Student: The target is an acyl-ACP desaturase from Bacteroidota, or possibly one domain of it: MGTGSDPYRSFVYTSFQELATNVSHRRVASLSKKSGNHLLAKMCGLVAADEARHANAYKHFVTRIFELDPSEMMLAFEDMMKRKIVMPAHFLRESGMKISELWAHFSDAAQRCMVYTTQDYIDILISLIKEWGIEEISGLNNEAEKARDYLMNLPQRLQRLSERIKIPEKQYEFKWLSV

The starting minibinder is: DELKKKIKILKSLIKILEKLSKTADDETKKIIKFFIKKNKKMLKIVEKKEKNDDGDDDEKTFEIIDYANINFFFTQFLIFIIQLKQEEKKKKKQ

Modelled complex:
Amino acid sequence: MGTGSDPYRSFVYTSFQELATNVSHRRVASLSKKSGNHLLAKMCGLVAADEARHANAYKHFVTRIFELDPSEMMLAFEDMMKRKIVMPAHFLRESGMKISELWAHFSDAAQRCMVYTTQDYIDILISLIKEWGIEEISGLNNEAEKARDYLMNLPQRLQRLSERIKIPEKQYEFKWLSV
Amino acid sequence: DELKKKIKILKSLIKILEKLSKTADDETKKIIKFFIKKNKKMLKIVEKKEKNDDGDDDEKTFEIIDYANINFFFTQFLIFIIQLKQEEKKKKKQ
Repeated sequence: MGTGSDPYRSFVYTSFQELATNVSHRRVASLSKKSGNHLLAKMCGLVAADEARHANAYKHFVTRIFELDPSEMMLAFEDMMKRKIVMPAHFLRESGMKISELWAHFSDAAQRCMVYTTQDYIDILISLIKEWGIEEISGLNNEAEKARDYLMNLPQRLQRLSERIKIPEKQYEFKWLSV
Repeated sequence: DELKKKIKILKSLIKILEKLSKTADDETKKIIKFFIKKNKKMLKIVEKKEKNDDGDDDEKTFEIIDYANINFFFTQFLIFIIQLKQEEKKKKKQ
């Protein structure tokens, strides 16, 4: 997990991760139901419901921390986004980061199946910025003001990047995965 | 509680993966066996924590739940993709 100021960074990571897996599981559930796999659909739905409850709880914790310690919470939020948590492989490749072969294959498959996409990553970020009221938080020191500026501009930067990546892609082929 | 639910889901995923392994091609079977091993490891971890859960180590419990949820996504998505691949093969034969 690599979280330096453990509770603050952990709460940001978990808020984002639970939202990402929630949307992913809801979409796998829908696809599984259409394919006739009602057991998998039910299991995905149960996990998604748990993920929604967890995401709401951790988002509320972060809201309270922004009230009590706004500068350090803002720095934690920026730090986790700079670590590119739960980021789709297409974004990671453009940044030059090394990614595990497993994540690369799954992330690309999830994008192709519309289960978890670059747009979903951006939408989750926007929803957290809005939920936590990042633009309106007062009492920030100079470092945290810079962190806020980074976070407020990040969705647009990622949207522009996403539009460039659409390549033809060719991509590599899923040697063990044909979707 | 949440740990007991995770144990139930893990056991179901392992059973499904074992069934899928029997009809998978060699390359897919290797991937399924990797996920069976991962889910069995996760099951042991969650079962140990559930037995020892006294409520004092919430950070450790949180970390275990977080890893379990990530494991669920990879496993459940893999199962969906394998089943989609198998349905494509049935259409080809018809």

Tutor: Every structure here is computed, and every statement about binding is a prediction, not a measurement.

Student: What does Q83L do to the binder?

Tutor: It is predicted to be damaging. Gln83, on the binder's third helix, hydrogen-bonds to the target's Asn37. Leucine cannot make that bond, which may be why the variant has no reliable placement. The starting design remains the incumbent.

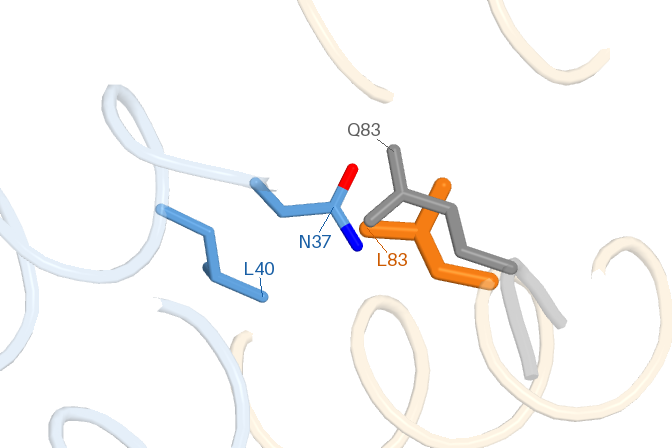
Q83L near the target's Asn37 and Leu40, with the old side chain gray, the new one orange and target residues blue. The close-ups each come from a single predicted structure, whose polar contacts are dashed; some don't hold up in repeat predictions, and the text doesn't count them.

Student: How about E2Q, F34K, I70V and K85F together?

Tutor: Computed binding goes down. In the incumbent, Glu2 hydrogen-bonds to the target's His54 and Ile70 rests against its Gln17, while Phe34 and Lys85 only graze the target. The variant's position is too uncertain to single out a cause.

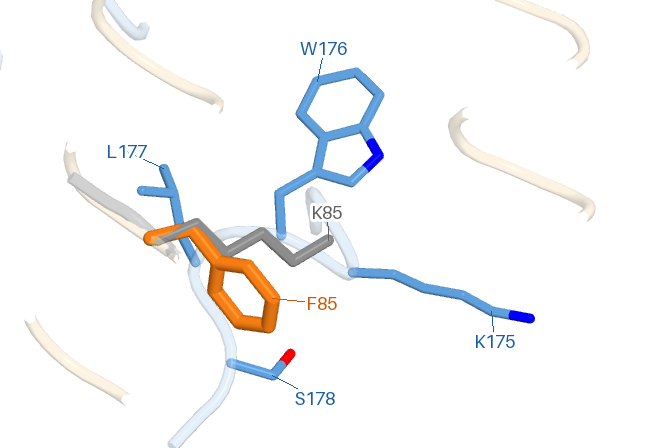
K85F beside target residues Lys175, Trp176, Leu177 and Ser178.

Student: And K6R, F62Y, Q76R and L84Q?

Tutor: The set is predicted to be damaging, with no dependable docking. It disturbs the binder's Lys6 salt bridge to Asp50, its Phe62 contacts with Thr14 and Tyr58, and its Gln76 hydrogen bond to His25. Arginine may fit poorly beside the target's Leu40 and Cys44, but it is not tested alone.

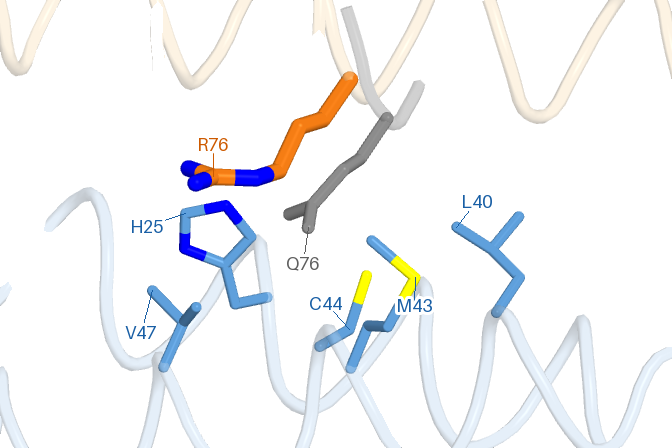
Q76R with the target's His25, Leu40, Met43, Cys44 and Val47.

Student: What happens with I70L, F74L, F77Q and L78I?

Tutor: Predicted binding falls, and the binder finds no convincing position. Its Phe74, Phe77 and Leu78 originally gather around the target's Phe106, with Phe77 also reaching Ala109, Ala110, Cys113 and Val115. Removing two rings and adding a polar amide plausibly weakens this hydrophobic cluster.

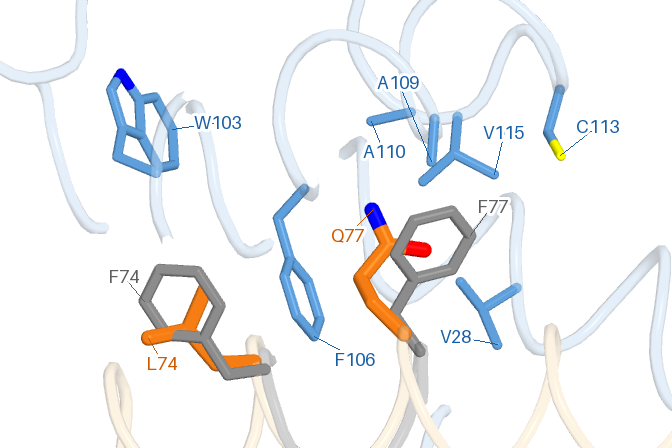
F77Q and F74L, laid onto the earlier design's pose, near target residues including Trp103, Phe106 and Ala110.

Student: What about K5R alone?

Tutor: Computed binding goes up sharply, making this the incumbent. On the binder's first helix, Lys5 sits near the target's like-charged Arg53. Arginine keeps that neighbor, but also forms a salt bridge with Asp50 and lies against Leu46. Its longer reach and broad charged tip probably help.

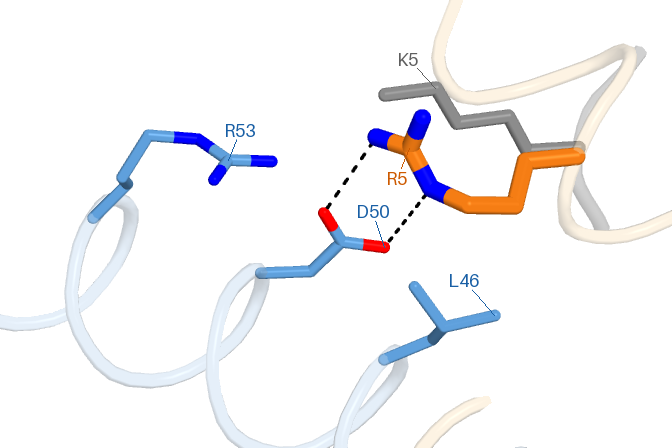
K5R with the target's Leu46, Asp50 and Arg53.

Student: How does D66Y fare?

Tutor: It is predicted to be damaging, so Asp66 stays. Tyrosine removes a negative charge near the target's Glu18 and hydrogen-bonds to its Tyr13 and Glu94, while the binder's Ile70 loses Gln17. That looks like a good trade, and the contacts do not explain the decline.

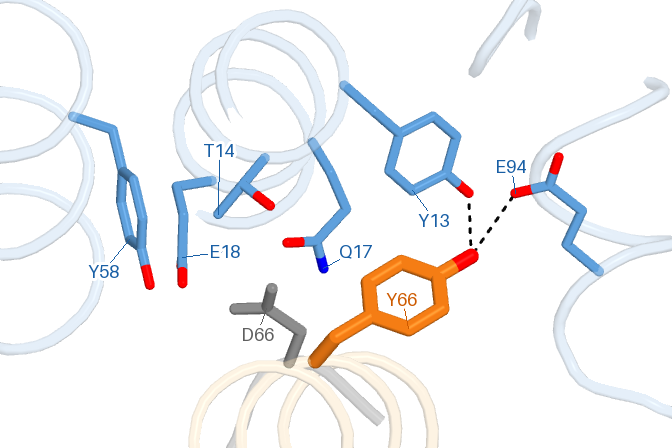
D66Y among target residues including Tyr13, Gln17, Glu18 and Glu94.

Student: Suppose we combine E59Q, F62R, Q76R and F77L.

Tutor: Computed binding drops steeply, leaving no trustworthy arrangement. The binder's Glu59 has no steady contact to lose, but the other changes put positive charges by the target's Tyr58 and Leu40 and shrink the side chain facing Phe106. Any of these could contribute.

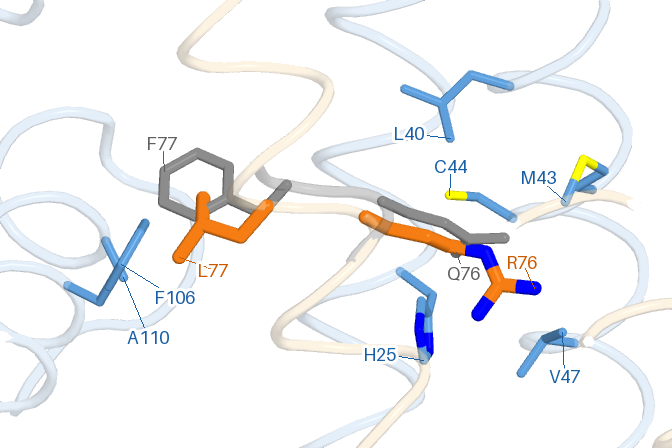
Q76R and F77L near target residues including His25, Leu40, Cys44 and Phe106.

Student: What does E27K do?

Tutor: It is predicted to be advantageous and is kept. Glu27, on the binder's second helix, just brushes the target's Phe174 and Lys175, whereas lysine lies against Trp176, a contact the binder's Ile31 gives up. The binder's Asp25 and Thr28 also gain hydrogen bonds to Ser178, suggesting a better fit along this target loop.

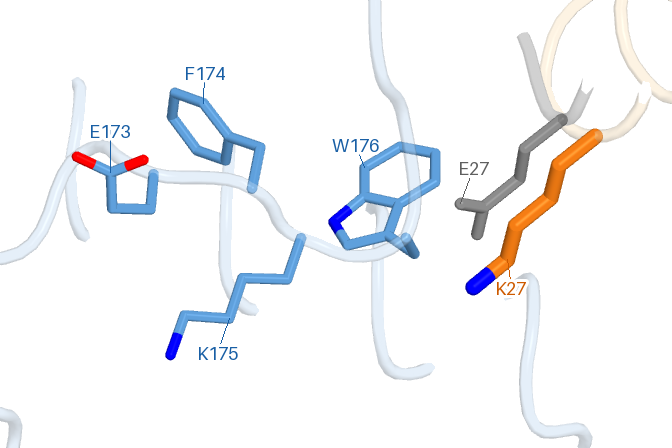
E27K beside the target's Glu173, Phe174, Lys175 and Trp176.

Student: And E2I, E59F, Q76S and F80L?

Tutor: Computed binding goes up, and all four enter the incumbent. On the binder, Ile2 gives up glutamate's polar contacts, Ser76 loses the hydrogen bond to His25, and Phe59 hardly reaches the target. Leu80 keeps the target's Leu31 and trades Ser32 for Val28. Smaller side chains at 76 and 80 may let the helix settle, since the binder's Phe72 gains His25, but no change is isolated.

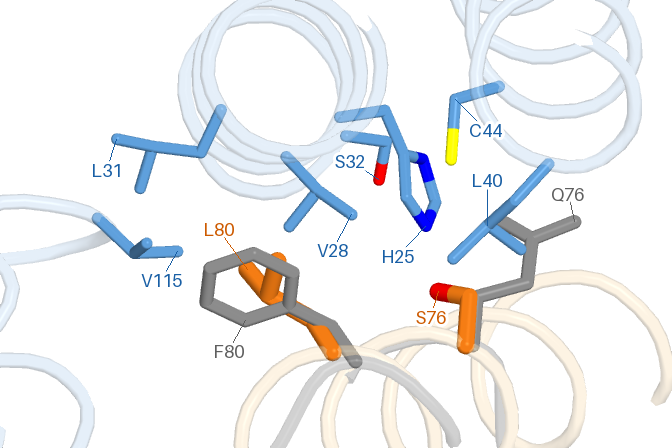
F80L and Q76S with target residues including His25, Val28, Leu31 and Leu40.

Student: What about I70V by itself?

Tutor: It is predicted to be tolerated, with essentially no difference. The shorter valine nearly loses the target's Gln17, so that contact seems to matter little. The incumbent keeps Ile70.

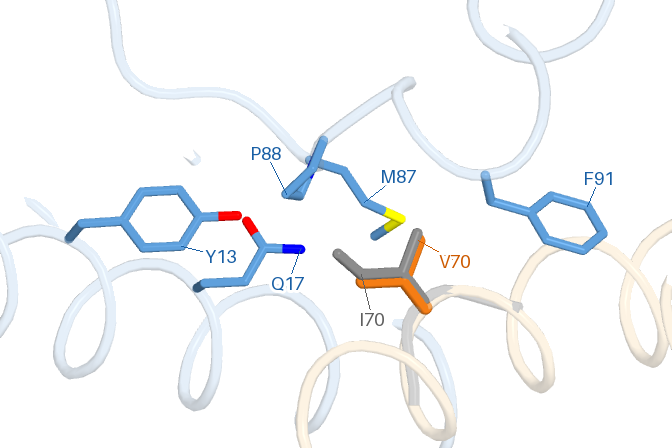
I70V near target residues including Tyr13 and Gln17.

Student: How do R5K, T28S, F72I and I81L work out?

Tutor: Together they are predicted to be severely damaging. The binder's Lys5 retains the Asp50 salt bridge but loses Leu46, and its Ser28 lets go of Leu177 and Ser178. Ile72 largely abandons the target's His25, Met43, Cys44 and Val47, while Leu81 withdraws from its Phe174 and Trp176. Several patches loosen at once, so the cost cannot be apportioned.

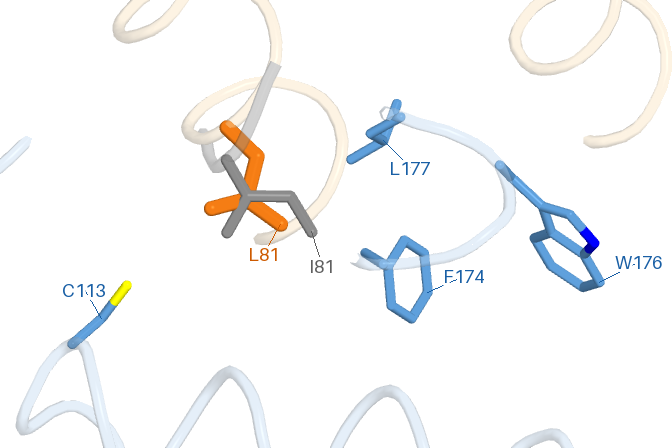
I81L with the target's Cys113, Phe174, Trp176 and Leu177.

Student: What comes of F62L, E63D, F73Y and L80Y?

Tutor: Computed binding goes down. The binder's Leu62 gains contact with Phe11 and Tyr58, and position 63 still has no steady partner. However, Tyr73 loses the target's Val115 and Tyr80 loses its Val28. The added hydroxyls may suit these greasy surroundings poorly.

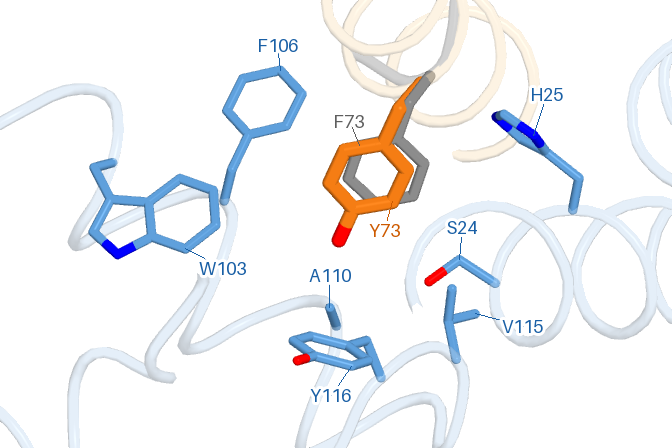
F73Y among target residues including Ser24, His25 and Val115.

Student: And F77Y, which adds just a hydroxyl?

Tutor: That is predicted to be strongly damaging. The ring keeps the target's Phe106, Ala110 and Val115 and gains Val28, but loses Ala109 and Cys113. The binder's Phe73 also slips off Val115. The hydroxyl finds no hydrogen bond, suggesting a snug nonpolar pocket that cannot accommodate it.

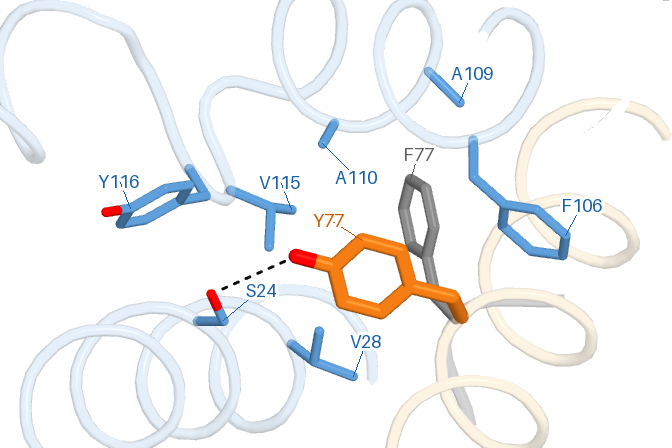
F77Y with target residues including Val28, Phe106, Ala109, Ala110 and Val115.

Student: What does F62M do?

Tutor: Computed binding is about unchanged, so the incumbent stands. Flexible methionine meets the target's Tyr58 more fully than phenylalanine now does. The binder's Asn69 regains a hydrogen bond to Glu18 while its Ile31 loses Trp176, perhaps an even exchange.

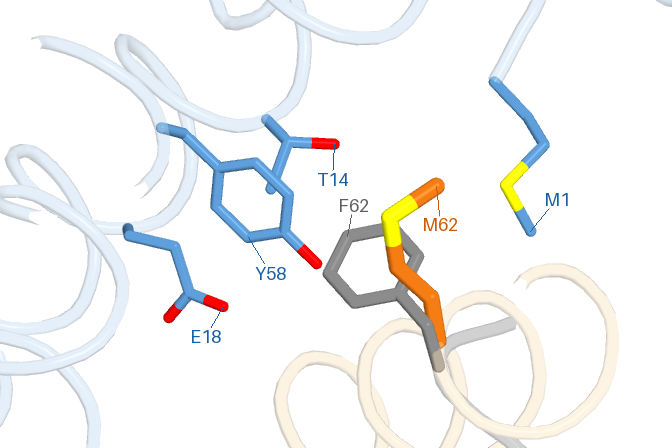
F62M near the target's Met1, Thr14, Glu18 and Tyr58.

Student: And F62M with I79K, Q86E and E88K?

Tutor: Here computed binding goes down heavily. Met62 again meets the target's Tyr58 and is tolerated alone, which points to the other changes. The binder's Lys79 brings charge against hydrophobic Leu40, its Glu86 does so against Val179, and its Lys88 draws away from Tyr172. Charge on nonpolar surfaces is a plausible cause.

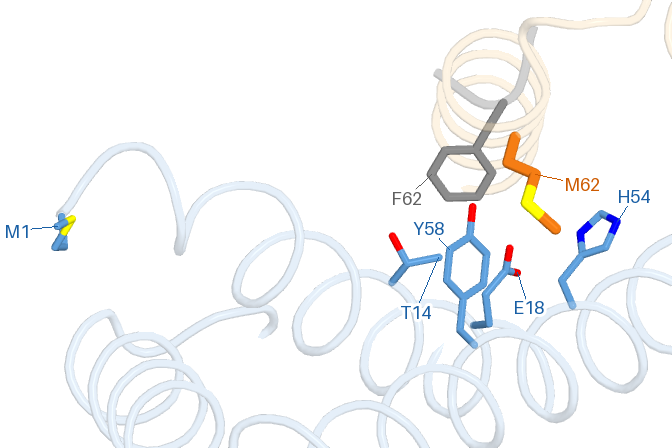
F62M with the target's Met1, Thr14, Glu18, His54 and Tyr58.

Student: What about K6Y, I16M, T28S and F62M?

Tutor: This combination is predicted to be advantageous and becomes the incumbent. Where the binder's Lys6 and Ile16 only skim the target, Tyr6 covers Val47 and hydrogen-bonds to Asp50, and Met16 spreads across Leu39, Leu40 and Met43. Ser28 trades Leu177 and Ser178 for a hydrogen bond to the target's Val179 backbone, and Met62 reaches His54 and Tyr58. Fuller packing may outweigh the loss of the binder's Arg5 salt bridge, though the credit belongs to the group.

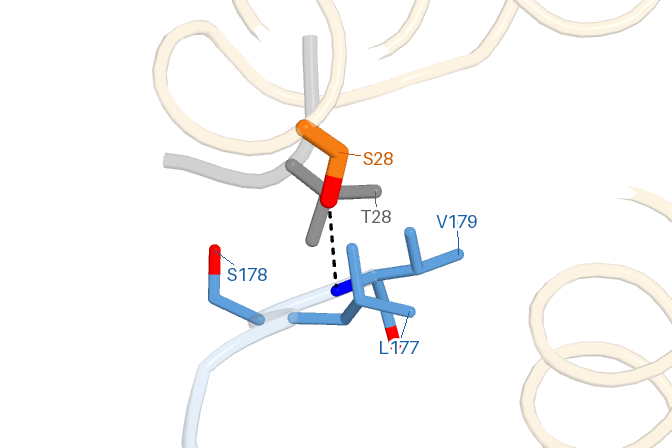
T28S beside the target's Leu177, Ser178 and Val179.

Student: How about S12K, F59I, F72D and E87D?

Tutor: Computed binding declines. The binder's Lys12 keeps Met43, but its Asp87 scarcely reaches Ser35. Ile59 loses the target's Phe11, Tyr58 and Phe61, which phenylalanine now contacts, and Asp72 puts a short, charged group at the largely nonpolar patch around Met43 and Val47. Losing those two rings probably contributes.

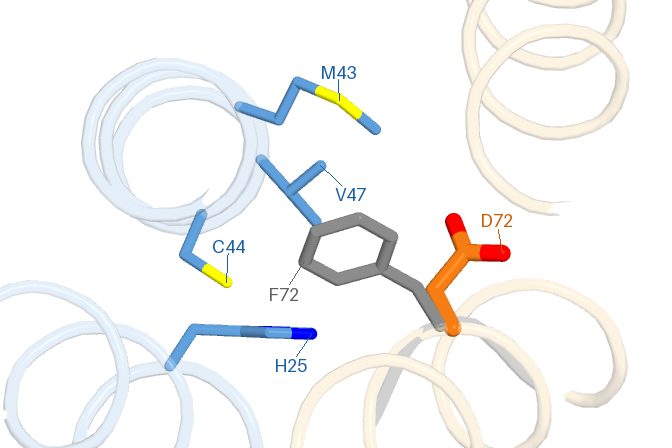
F72D with the target's His25, Met43, Cys44 and Val47.

Student: Which design comes out best overall?

Tutor: The one carrying E2I, K5R, K6Y, I16M, E27K, T28S, E59F, F62M, Q76S and F80L. Its interface is modelled with confidence, and its predicted binding is far better than at the start: DILKRYIKILKSLIKMLEKLSKTADDKSKKIIKFFIKKNKKMLKIVEKKEKNDDGDDDFKTMEIIDYANINFFFTSFLILIIQLKQEEKKKKKQ

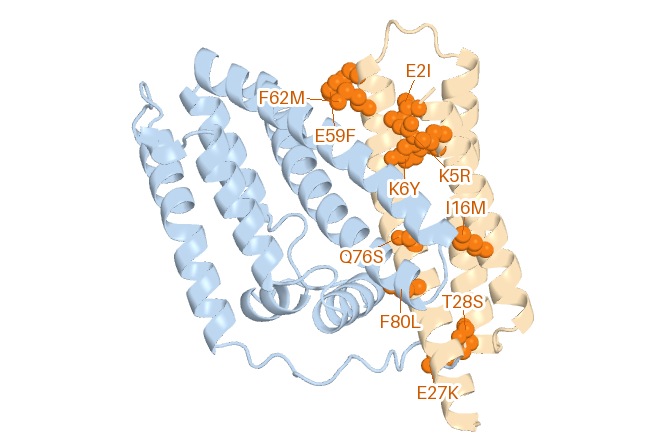
The whole final complex, with the target pale blue, the binder pale orange and side chains that differ from the start as orange spheres.

Student: So what does this target want from a binder?

Tutor: The predictions favor a largely hydrophobic third helix. The clearest case is phenylalanine at binder position 77, in the pocket around the target's Phe106 and Ala110. Evidence from grouped changes also supports the binder's Phe72 by Met43 and Val47, Phe73 by His25, Phe74 by Trp103, Phe59 by Tyr58, Ile79 by Leu40 and Ile81 by Trp176. Binder positions 62 and 70 allow some variation among nonpolar side chains.

Around that core, single changes favor the binder's Arg5 near Asp50, Lys27 against Trp176 and Gln83 bonding to Asn37, and prefer aspartate to tyrosine at 66. Tyr6 and Met16, adopted as part of a group, extend the first helix's coverage of the target's Leu39 to Asp50 stretch.

The predictions argue against a hydroxyl at binder position 77 and, less directly, against shrinking the core rings or placing charges at 72, 76 or 79. They favor side chains that fit the nonpolar surfaces closely, with polar groups where the target offers a partner.